Shaping a nanobody against a bacterial phosphatase domain

The target is a protein from Eubacteriales that contains a tyrosine-specific protein phosphatase domain. The site is a patch of helices and neighbouring loops, where leucines and alanines lie among charged side chains. All structures and outcomes here come from computer prediction, and none has been measured in a laboratory.

Target sequence: MPPIFASCRNTRPLLPDSWRFVRSDVPTAVSEEERRWMLERGLRTVVDLRQPQERRQKPCPLEEDARFVYRCMPVTGGSAVPACPQEVPLSYLRMADAQMERILDTIWNAEGGVLFFCSAGKDRTGVVSALLLRRAGRSREEILRDYMQSAENLREMLEAYARRTGADIRVITPQPEYMETFLDAAAGFPV

Starting nanobody sequence: QVQLVESGGGLVQPGGSLRLSCAASGRIEFSNFINWVRQPPGKGLEWVSGIFMWANYSVYADSVEGRFTIIRDNDKKMVYLQMTSLKTEDTAVYYCAKDNGESFFSVEGLDSEGQGTQVTVSS

This is the structural model for those sequences.
């Protein structure tokens, strides 16, 4: 299926037949046609989960468009790259803090639809997505299916990144056990 | 602000068992990761094990996996390190520390304010 934004690889809605929650990688170019598509669907709130330095290095052009409400809400915790696969779910658990509660409430209570993203849209965005789906009462299986779509959507990009940097492909690729471990361990986190 | 105090060290023979305690005071956040680290005689700190206080999920250094168990008691705000099959190389001062840094399995960024508790494994 072609991406909703030509500049993205990992854009999709969370819920069937709904534009209320749209997850993505960072849109680095958004055409006027794509912006109209968003506005026609009430997708007017944009939540950028990245740190300020990331936003400066890789700007999202929607920040400059007054037709959108742009919210900079960095995920705190889990910002260091995990050194091995076992650290990935622990990194996710570090994100489950008071800032995460604020992020979830902001997205849940927004008028109309919300586009939210981090850089690749797999980890920070994946944790936010899983917790939103849990708040919406979706099953563990549905949450895992959504999480794993990022592995397919980003496969070529992650393989190239690993080749270029020497990063462990297992660490940077979504695996079912990462999200399963997070969901089990975070069962008590308020959603 | 969390304060951590270690206790329970002692002298044991090889193959013996010992349980260390880490008493927490103050507010513990859901995302807090509590660690055991140790300093062998004449060496630097090394990471041993860690656990999230509210998520019963734990990890271990390769050198202790299968022999040590990290355990939490949320009601008492305690973290324990149950050590079995002790070896002379486990001799160290043991500390518990809240992780303020960005990585696991590492002593970097750990903030320990306790005096530690001595474990000596000797025949």
């Amino acid at each position: 299926m072609p991406p909703i934004f030509a500049s993205c690889r990992n854009t999709r809605p969370l819920l069937p037949d709904s534009w209320r929650f749209v997850r993505s990688d960072v849109p680095t170019a958004v055409s006027e046609e794509e912006r109209r598509w968003m506005l026609e669907r009430g997708l007017r709130t944009v939540v950028d989960l990245r740190q300020p330095q990331e936003r400066r290095q890789k700007p999202c052009p929607l920040e400059e468009d007054a037709r959108f409400v742009y919210r900079c809400m960095p995920v705190t915790g889990g910002s260091a790259v995990p050194a091995c696969p076992q650290e990935v779910p622990l990194s996710y658990l570090r994100m489950a803090d008071a800032q995460m509660e604020r992020i979830l409430d902001t997205i849940w209570n927004a008028e109309g639809g919300v586009l939210f993203f981090c850089s690749a849209g797999k980890d920070r965005t994946g944790v936010v997505s899983a917790l939103l789906l849990r708040r919406a009462g979706r099953s563990r299986e549905e949450i895992l299916r959504d999480y794993m779509q990022s592995a397919e959507n980003l496969r070529e990009m992650l393989e190239a990144y690993a080749r270029r940097t020497g990063a462990d492909i297992r660490v940077i690729t979504p695996q079912p056990e990462y999200m399963e471990t997070f969901l089990d361990a975070a069962a008590g986190f308020p959603v | 602000q969390v304060q951590l105090v270690e206790s329970g060290g002692g002298l044991v023979q090889p193959g013996g068992s010992l349980r260390l305690s880490c008493a927490a005071s103050g507010r513990i956040e859901f995302s807090n990761f509590i660690n055991w680290v140790r300093q062998p005689p004449g060496k630097g700190l090394e990471w041993v094990s860690g656990i999230f206080m509210w998520a019963n999920y734990s990890v271990y250094a390769d050198s202790v996996e299968g022999r040590f168990t990290i355990i939490r008691d949320n009601d008492k705000k305690m973290v324990y390190l149950q050590m079995t099959s002790l070896k002379t190389e486990d001799t160290a001062v043991y500390y518990c520390a809240k992780d303020n840094g960005e990585s696991f399995f590492s002593v970097e960024g750990l903030d320990s304010e306790g005096q530690g508790t001595q474990v000596t494994v000797s025949s």

Numbering is sequential along each chain and follows no antibody scheme. At the start, the binder's Phe52, Ala55 and Tyr57 cover a largely nonpolar surface formed by target Leu90, Leu93, Thr181 and Ala185. In the binder's third binding loop, Phe104 and Phe105 both rest against target Glu87 and Leu90. Target Arg94 forms a salt bridge with binder Asp99 and hydrogen bonds with the backbone of binder residues 101 to 103. In the first loop, Phe30 touches target Gly188 and Phe189.

1. Bearing F52Q+F105D, the binder is predicted to bind much less strongly than the starting design, which remains the baseline. Binder Phe52 ordinarily covers target Leu90 and Leu93, while Phe105 meets Cys84, Gln86, Glu87 and Leu90. The variant cannot be placed reliably on the target. Polar groups are probably poor partners for the leucines, and aspartate may repel Glu87.

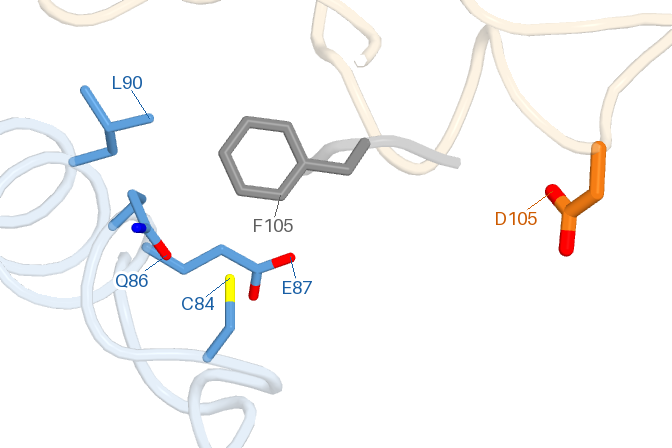
F105D laid onto the earlier design's pose near target Cys84, Gln86, Glu87 and Leu90, with the old side chain gray, the new one orange and target residues blue. Each close-up shows one of several predicted models, with close polar atoms joined by dashes; the text counts only contacts that most of the models share.

2. Predicted binding by the F104S+F105Q variant trails that of the baseline. Binder Phe104 normally lies across target Glu87, Leu90, Ser91 and Arg94, beside Phe105. With both rings gone, no dependable binding arrangement emerges. The loss of nonpolar cover over Leu90 is a plausible cause.

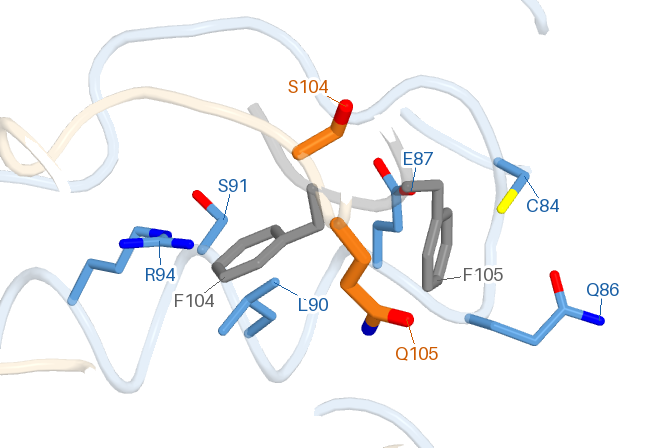
F104S+F105Q beside target Glu87, Leu90, Ser91 and Arg94.

3. What N32V+W54R+A55L produces is tighter predicted binding, and this variant becomes the baseline. Where binder Ala55 touches target Ala185, the longer Leu55 reaches Leu93 and Ala186, which may fill the nonpolar surface better. Binder Trp54 only grazes Ala185, and neither Arg54 nor Val32 has a stable partner yet. Leucine offers the most visible explanation, although the three changes share the result.

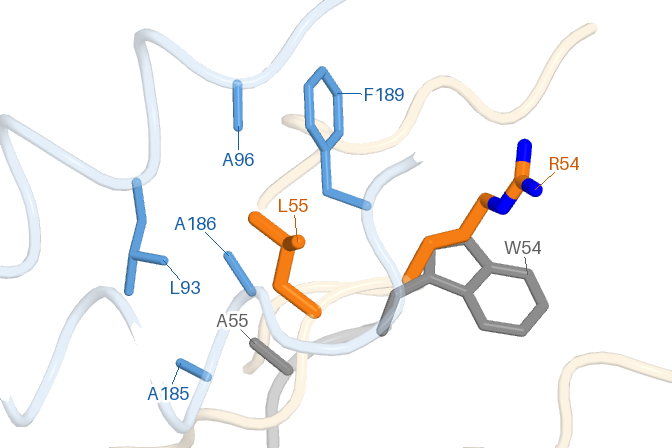
A55L+W54R near target Leu93, Ala185, Ala186 and Phe189.

4. The S31Y+F104Y variant is expected to lose affinity. Binder position 31 trades target Arg94 for Asp97. Tyr104 keeps target Glu87 and Leu90 and hydrogen bonds to the Leu90 backbone, but it too leaves Arg94, as does the backbone of binder Gly101. New hydrogen bonds, including one from binder Ser103 to Glu87, apparently fail to offset a looser hold on the arginine.

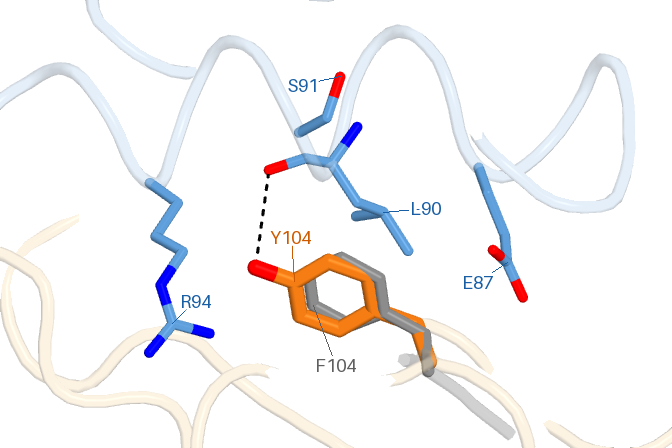
F104Y among target Glu87, Leu90, Ser91 and Arg94.

5. Bearing F30S+L55A+S103Y, the binder is modelled as binding far less strongly, with no trustworthy position on the target. The changes remove the Phe30 ring from target Gly188, Phe189 and Pro190, shorten the leucine that reaches Leu93 and Ala186, and add bulk where the binder's backbone meets Arg94. This variant alone cannot show which matters most.

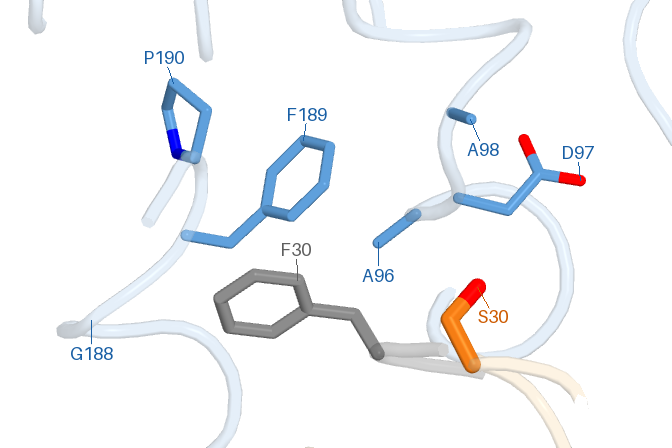
F30S near target Gly188, Phe189 and Pro190.

6. Computed binding by the F30S+F33M variant resembles that of the baseline, which is retained. Binder Ser30 gives up the ring's contacts and merely brushes target Ala96, Asp97 and Ala98, while position 33 has no lasting contact before or after. Binder Arg54 gains a salt bridge to target Glu101, which may compensate. Phe30 thus appears dispensable, shifting suspicion in the previous variant toward its other changes.

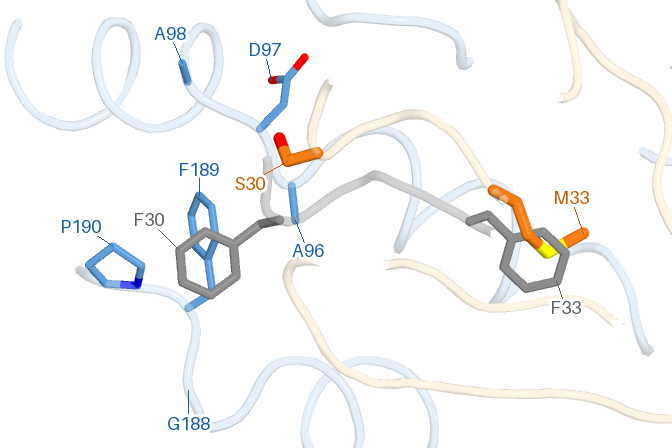
F30S+F33M with target residues 96 to 98 and 188 to 190.

7. What S31F+F104L produces is much weaker predicted binding. In the baseline, binder Ser31 and Phe104 both lie against target Arg94, whereas the variant finds no well-defined fit. A bulky ring at 31 might crowd the arginine, or leucine at 104 might fit the helix poorly, but the two effects cannot be separated.

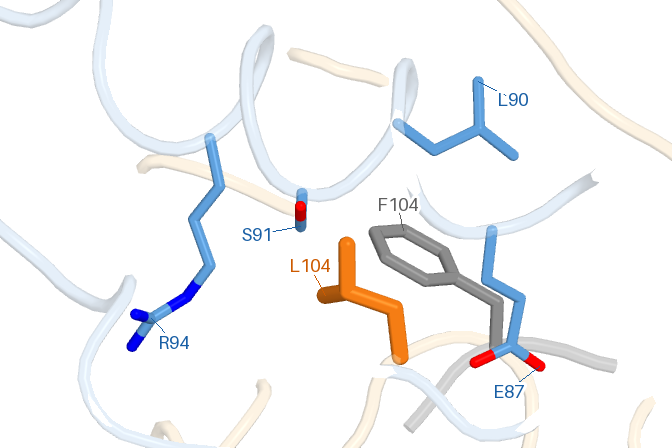
F104L beside target Glu87, Leu90, Ser91 and Arg94.

8. The G101I+F104K variant is expected to keep roughly the affinity of the baseline, and is not carried forward. Binder Ile101 preserves the hydrogen bond to target Arg94, which uses the binder's backbone. Lys104 only skims target Glu87, abandoning Leu90 and Arg94, while the backbone of binder Phe105 gains a hydrogen bond to Glu87. A ring at 104 is therefore not always required, though the contacts do not fully explain this tolerance.

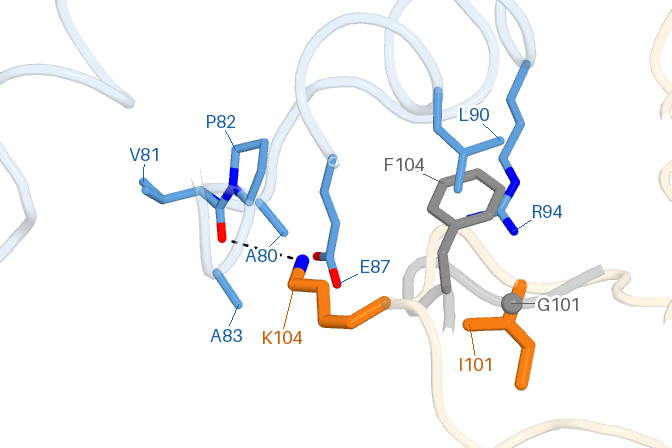
F104K+G101I near target Ala83, Glu87, Leu90 and Arg94.

9. Bearing F30Y+F52Y+S103E, the binder is predicted to bind far less strongly, and its placement becomes uncertain. Hydroxyl groups are added to rings that face nonpolar surfaces, notably target Leu90 and Leu93 under binder Phe52. Burying an unpaired hydroxyl is generally costly, and the new binder Glu103 could also repel target Glu87.

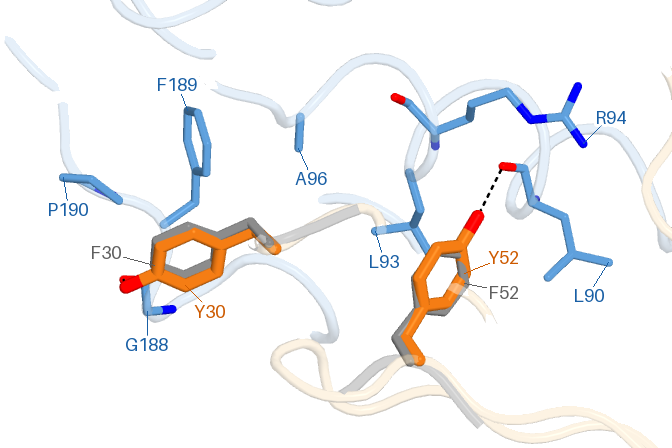
F30Y+F52Y with target Leu90, Leu93, Phe189 and Pro190.

10. Modelled binding by the Y57T+F104M+F105I variant falls far behind that of the baseline, with no reliable complex to inspect. Binder Tyr57 normally spans target Leu90, Leu93, Thr181 and Ala185, a reach that threonine is unlikely to match. The replacements at 104 and 105 remain hydrophobic but present different shapes to target Glu87 and Leu90, and may contribute too.

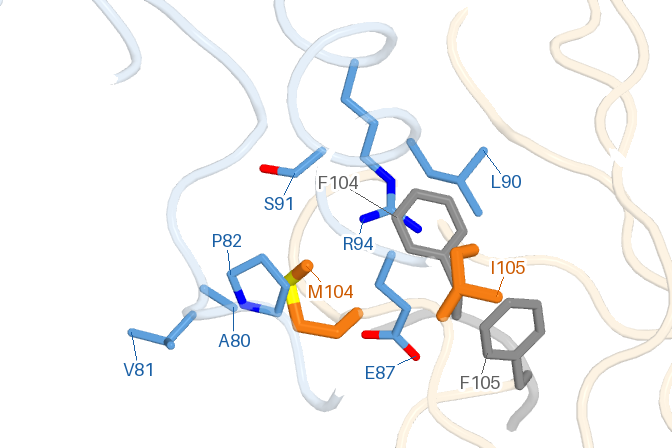
F104M+F105I near target Glu87, Leu90, Ser91 and Arg94.

11. What I34M+F105M produces is tighter computed binding, making this the new baseline. Binder Met105 retains target Leu90 but lacks the ring's contacts with Gln86 and Glu87, and position 34 has no steady partner in either form. Binder Phe104 gains target Ser91, while Phe30 and Leu55 lose some packing. The contacts do not readily explain the gain: a flexible methionine may let the loop settle, or Met34 may act within the nanobody's fold.

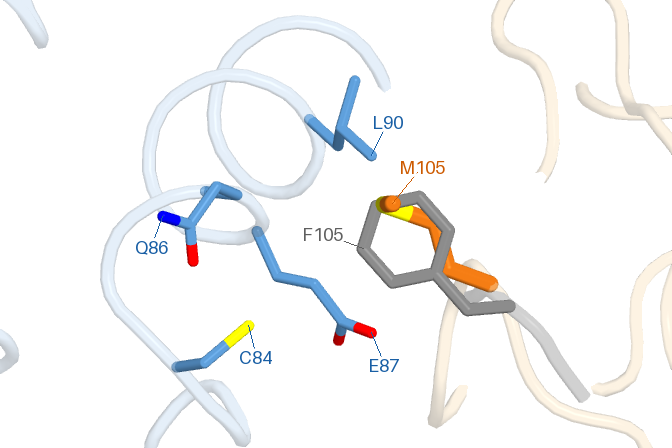
F105M beside target Cys84, Gln86, Glu87 and Leu90.

12. Bearing F33L+Y57L, the binder is expected to bind much less strongly and has no convincing docked position. Binder Phe33 has no stable target contact in the baseline, whereas Tyr57 bridges target Leu90, Leu93 and Ala185. A large loss again accompanies removal of this tyrosine, suggesting that its broad ring matters, although an indirect effect from position 33 remains possible.

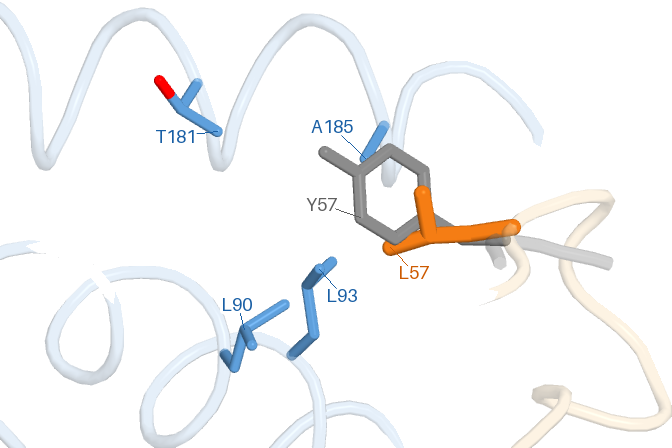
Y57L among target Leu90, Leu93, Thr181 and Ala185.

13. Predicted binding by the R54L+E102T+S103Y variant trails that of the baseline. In the current baseline, binder Arg54 forms a salt bridge with target Glu101, which leucine cannot reproduce. Binder Thr102 loses the backbone hydrogen bond to target Arg94 and only grazes Ala80, while Tyr103 finds no steady partner. Extra packing by binder Phe30 and Phe33 seems insufficient to replace the lost polar contacts.

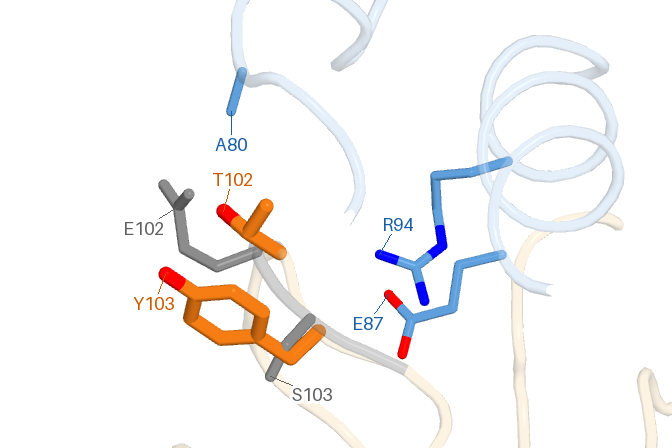
E102T+S103Y near target Ala80, Glu87 and Arg94.

14. What F30S+S103Y produces is tighter predicted binding, and both changes enter the baseline. Binder position 30 has no steady contact before or after, and position 103 exchanges a light touch on target Arg94 for light touches on Ala83 and Glu87. The benefit may be indirect: binder Ser31 now hydrogen bonds to target Arg94 and the Ala96 backbone and rests against Asp97, although binder Phe52, Leu55 and Gly101 give up contacts. The same pair appears in variant 5, which points to L55A as the liability there, though the surrounding sequence differs.

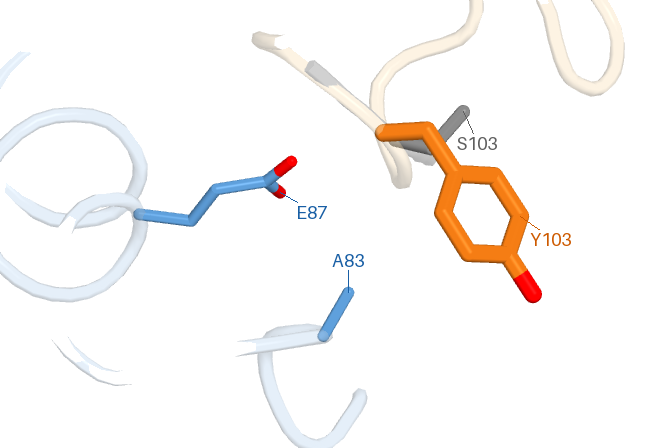
S103Y beside target Ala83 and Glu87.

15. The R54W+Y103S variant, which restores two starting residues, is expected to lose affinity. Binder Arg54 pairs with target Glu101 and lies against Phe189, whereas Trp54 scarcely reaches Ala96. Ser103 has no lasting contact. The contacts surrendered in the previous variant return, but the hydrogen bonds of binder Ser31 disappear, suggesting that they depend on residues in the other loops.

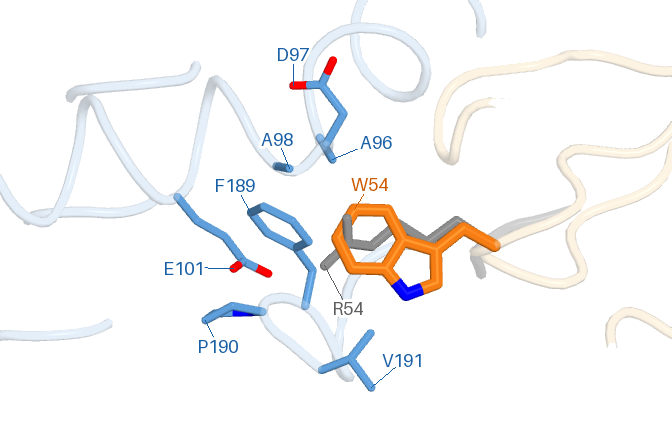
R54W near target Ala96, Glu101 and Phe189.

16. Bearing F52H+R54Y, the binder is predicted to bind far less strongly. Binder His52 stays on target Leu93 and hydrogen bonds to its backbone, but loses Arg94. Tyr54 lies against target Asp97, Ala98 and Phe189 and replaces the Glu101 salt bridge with a hydrogen bond. Binder Ser31 loses its hold on Arg94, Ala96 and Asp97. The new contacts are plausibly worth less than the charge pairing and the grip around Arg94 that they displace.

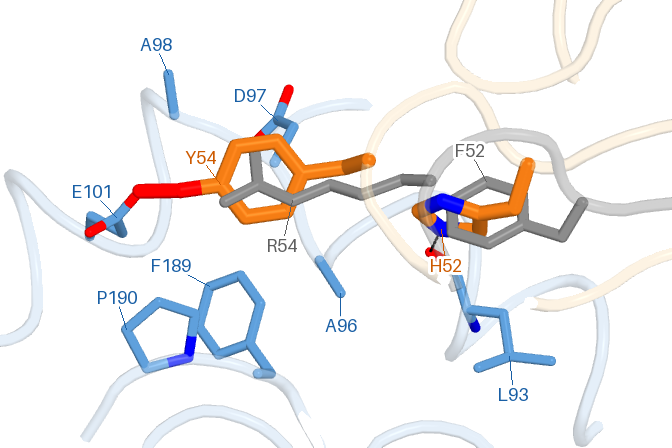
R54Y+F52H with target Leu93, Asp97, Ala98, Glu101 and Phe189.

The best design is variant 14, which carries F30S+N32V+I34M+W54R+A55L+S103Y+F105M relative to the start. Its interface is modelled with confidence, and its predicted binding is far better than that of the starting nanobody.

Final sequence: QVQLVESGGGLVQPGGSLRLSCAASGRIESSVFMNWVRQPPGKGLEWVSGIFMRLNYSVYADSVEGRFTIIRDNDKKMVYLQMTSLKTEDTAVYYCAKDNGEYFMSVEGLDSEGQGTQVTVSS

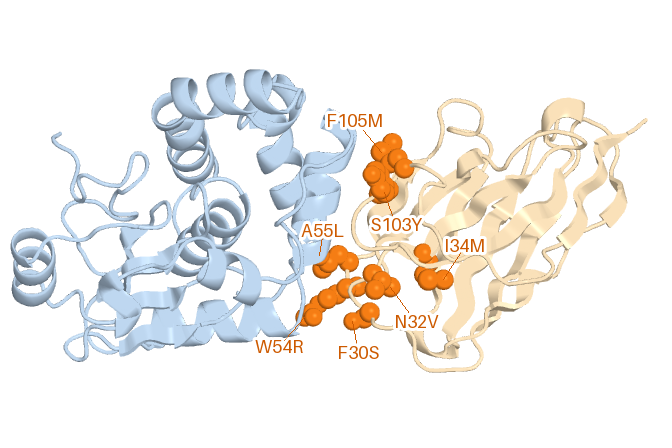
The whole final complex, with the target pale blue, the binder pale orange and side chains that differ from the start as orange spheres.

The predictions favor a binder that covers target Leu90 and Leu93 with broad hydrophobic side chains. In the final design, Phe33, Phe52 and Tyr57 do this with help from Val59, while Phe104 and the flexible Met105 lie over Glu87 and Leu90. Leucine at binder position 55 extends the nonpolar cover to target Ala186, Gly188 and Phe189.

Around this centre, the predictions favor complementary charges: binder Asp99 against target Arg94, and binder Arg54 against target Glu101. Val32 adds packing on Arg94, and a small, polar Ser31 hydrogen bonds to Arg94 and Ala96, an arrangement that appears when Ser30 and Tyr103 arrive together.

The changes to avoid, on this evidence, are more polar residues at binder position 52, smaller ones at 55 or 57, bulky rings at 31, polar side chains at 105, and removal of Arg54. Phenylalanine is the safest choice at 104, although lysine is tolerated alongside Ile101. Because every variant combines changes, each preference remains an inference from the predicted behavior of whole designs.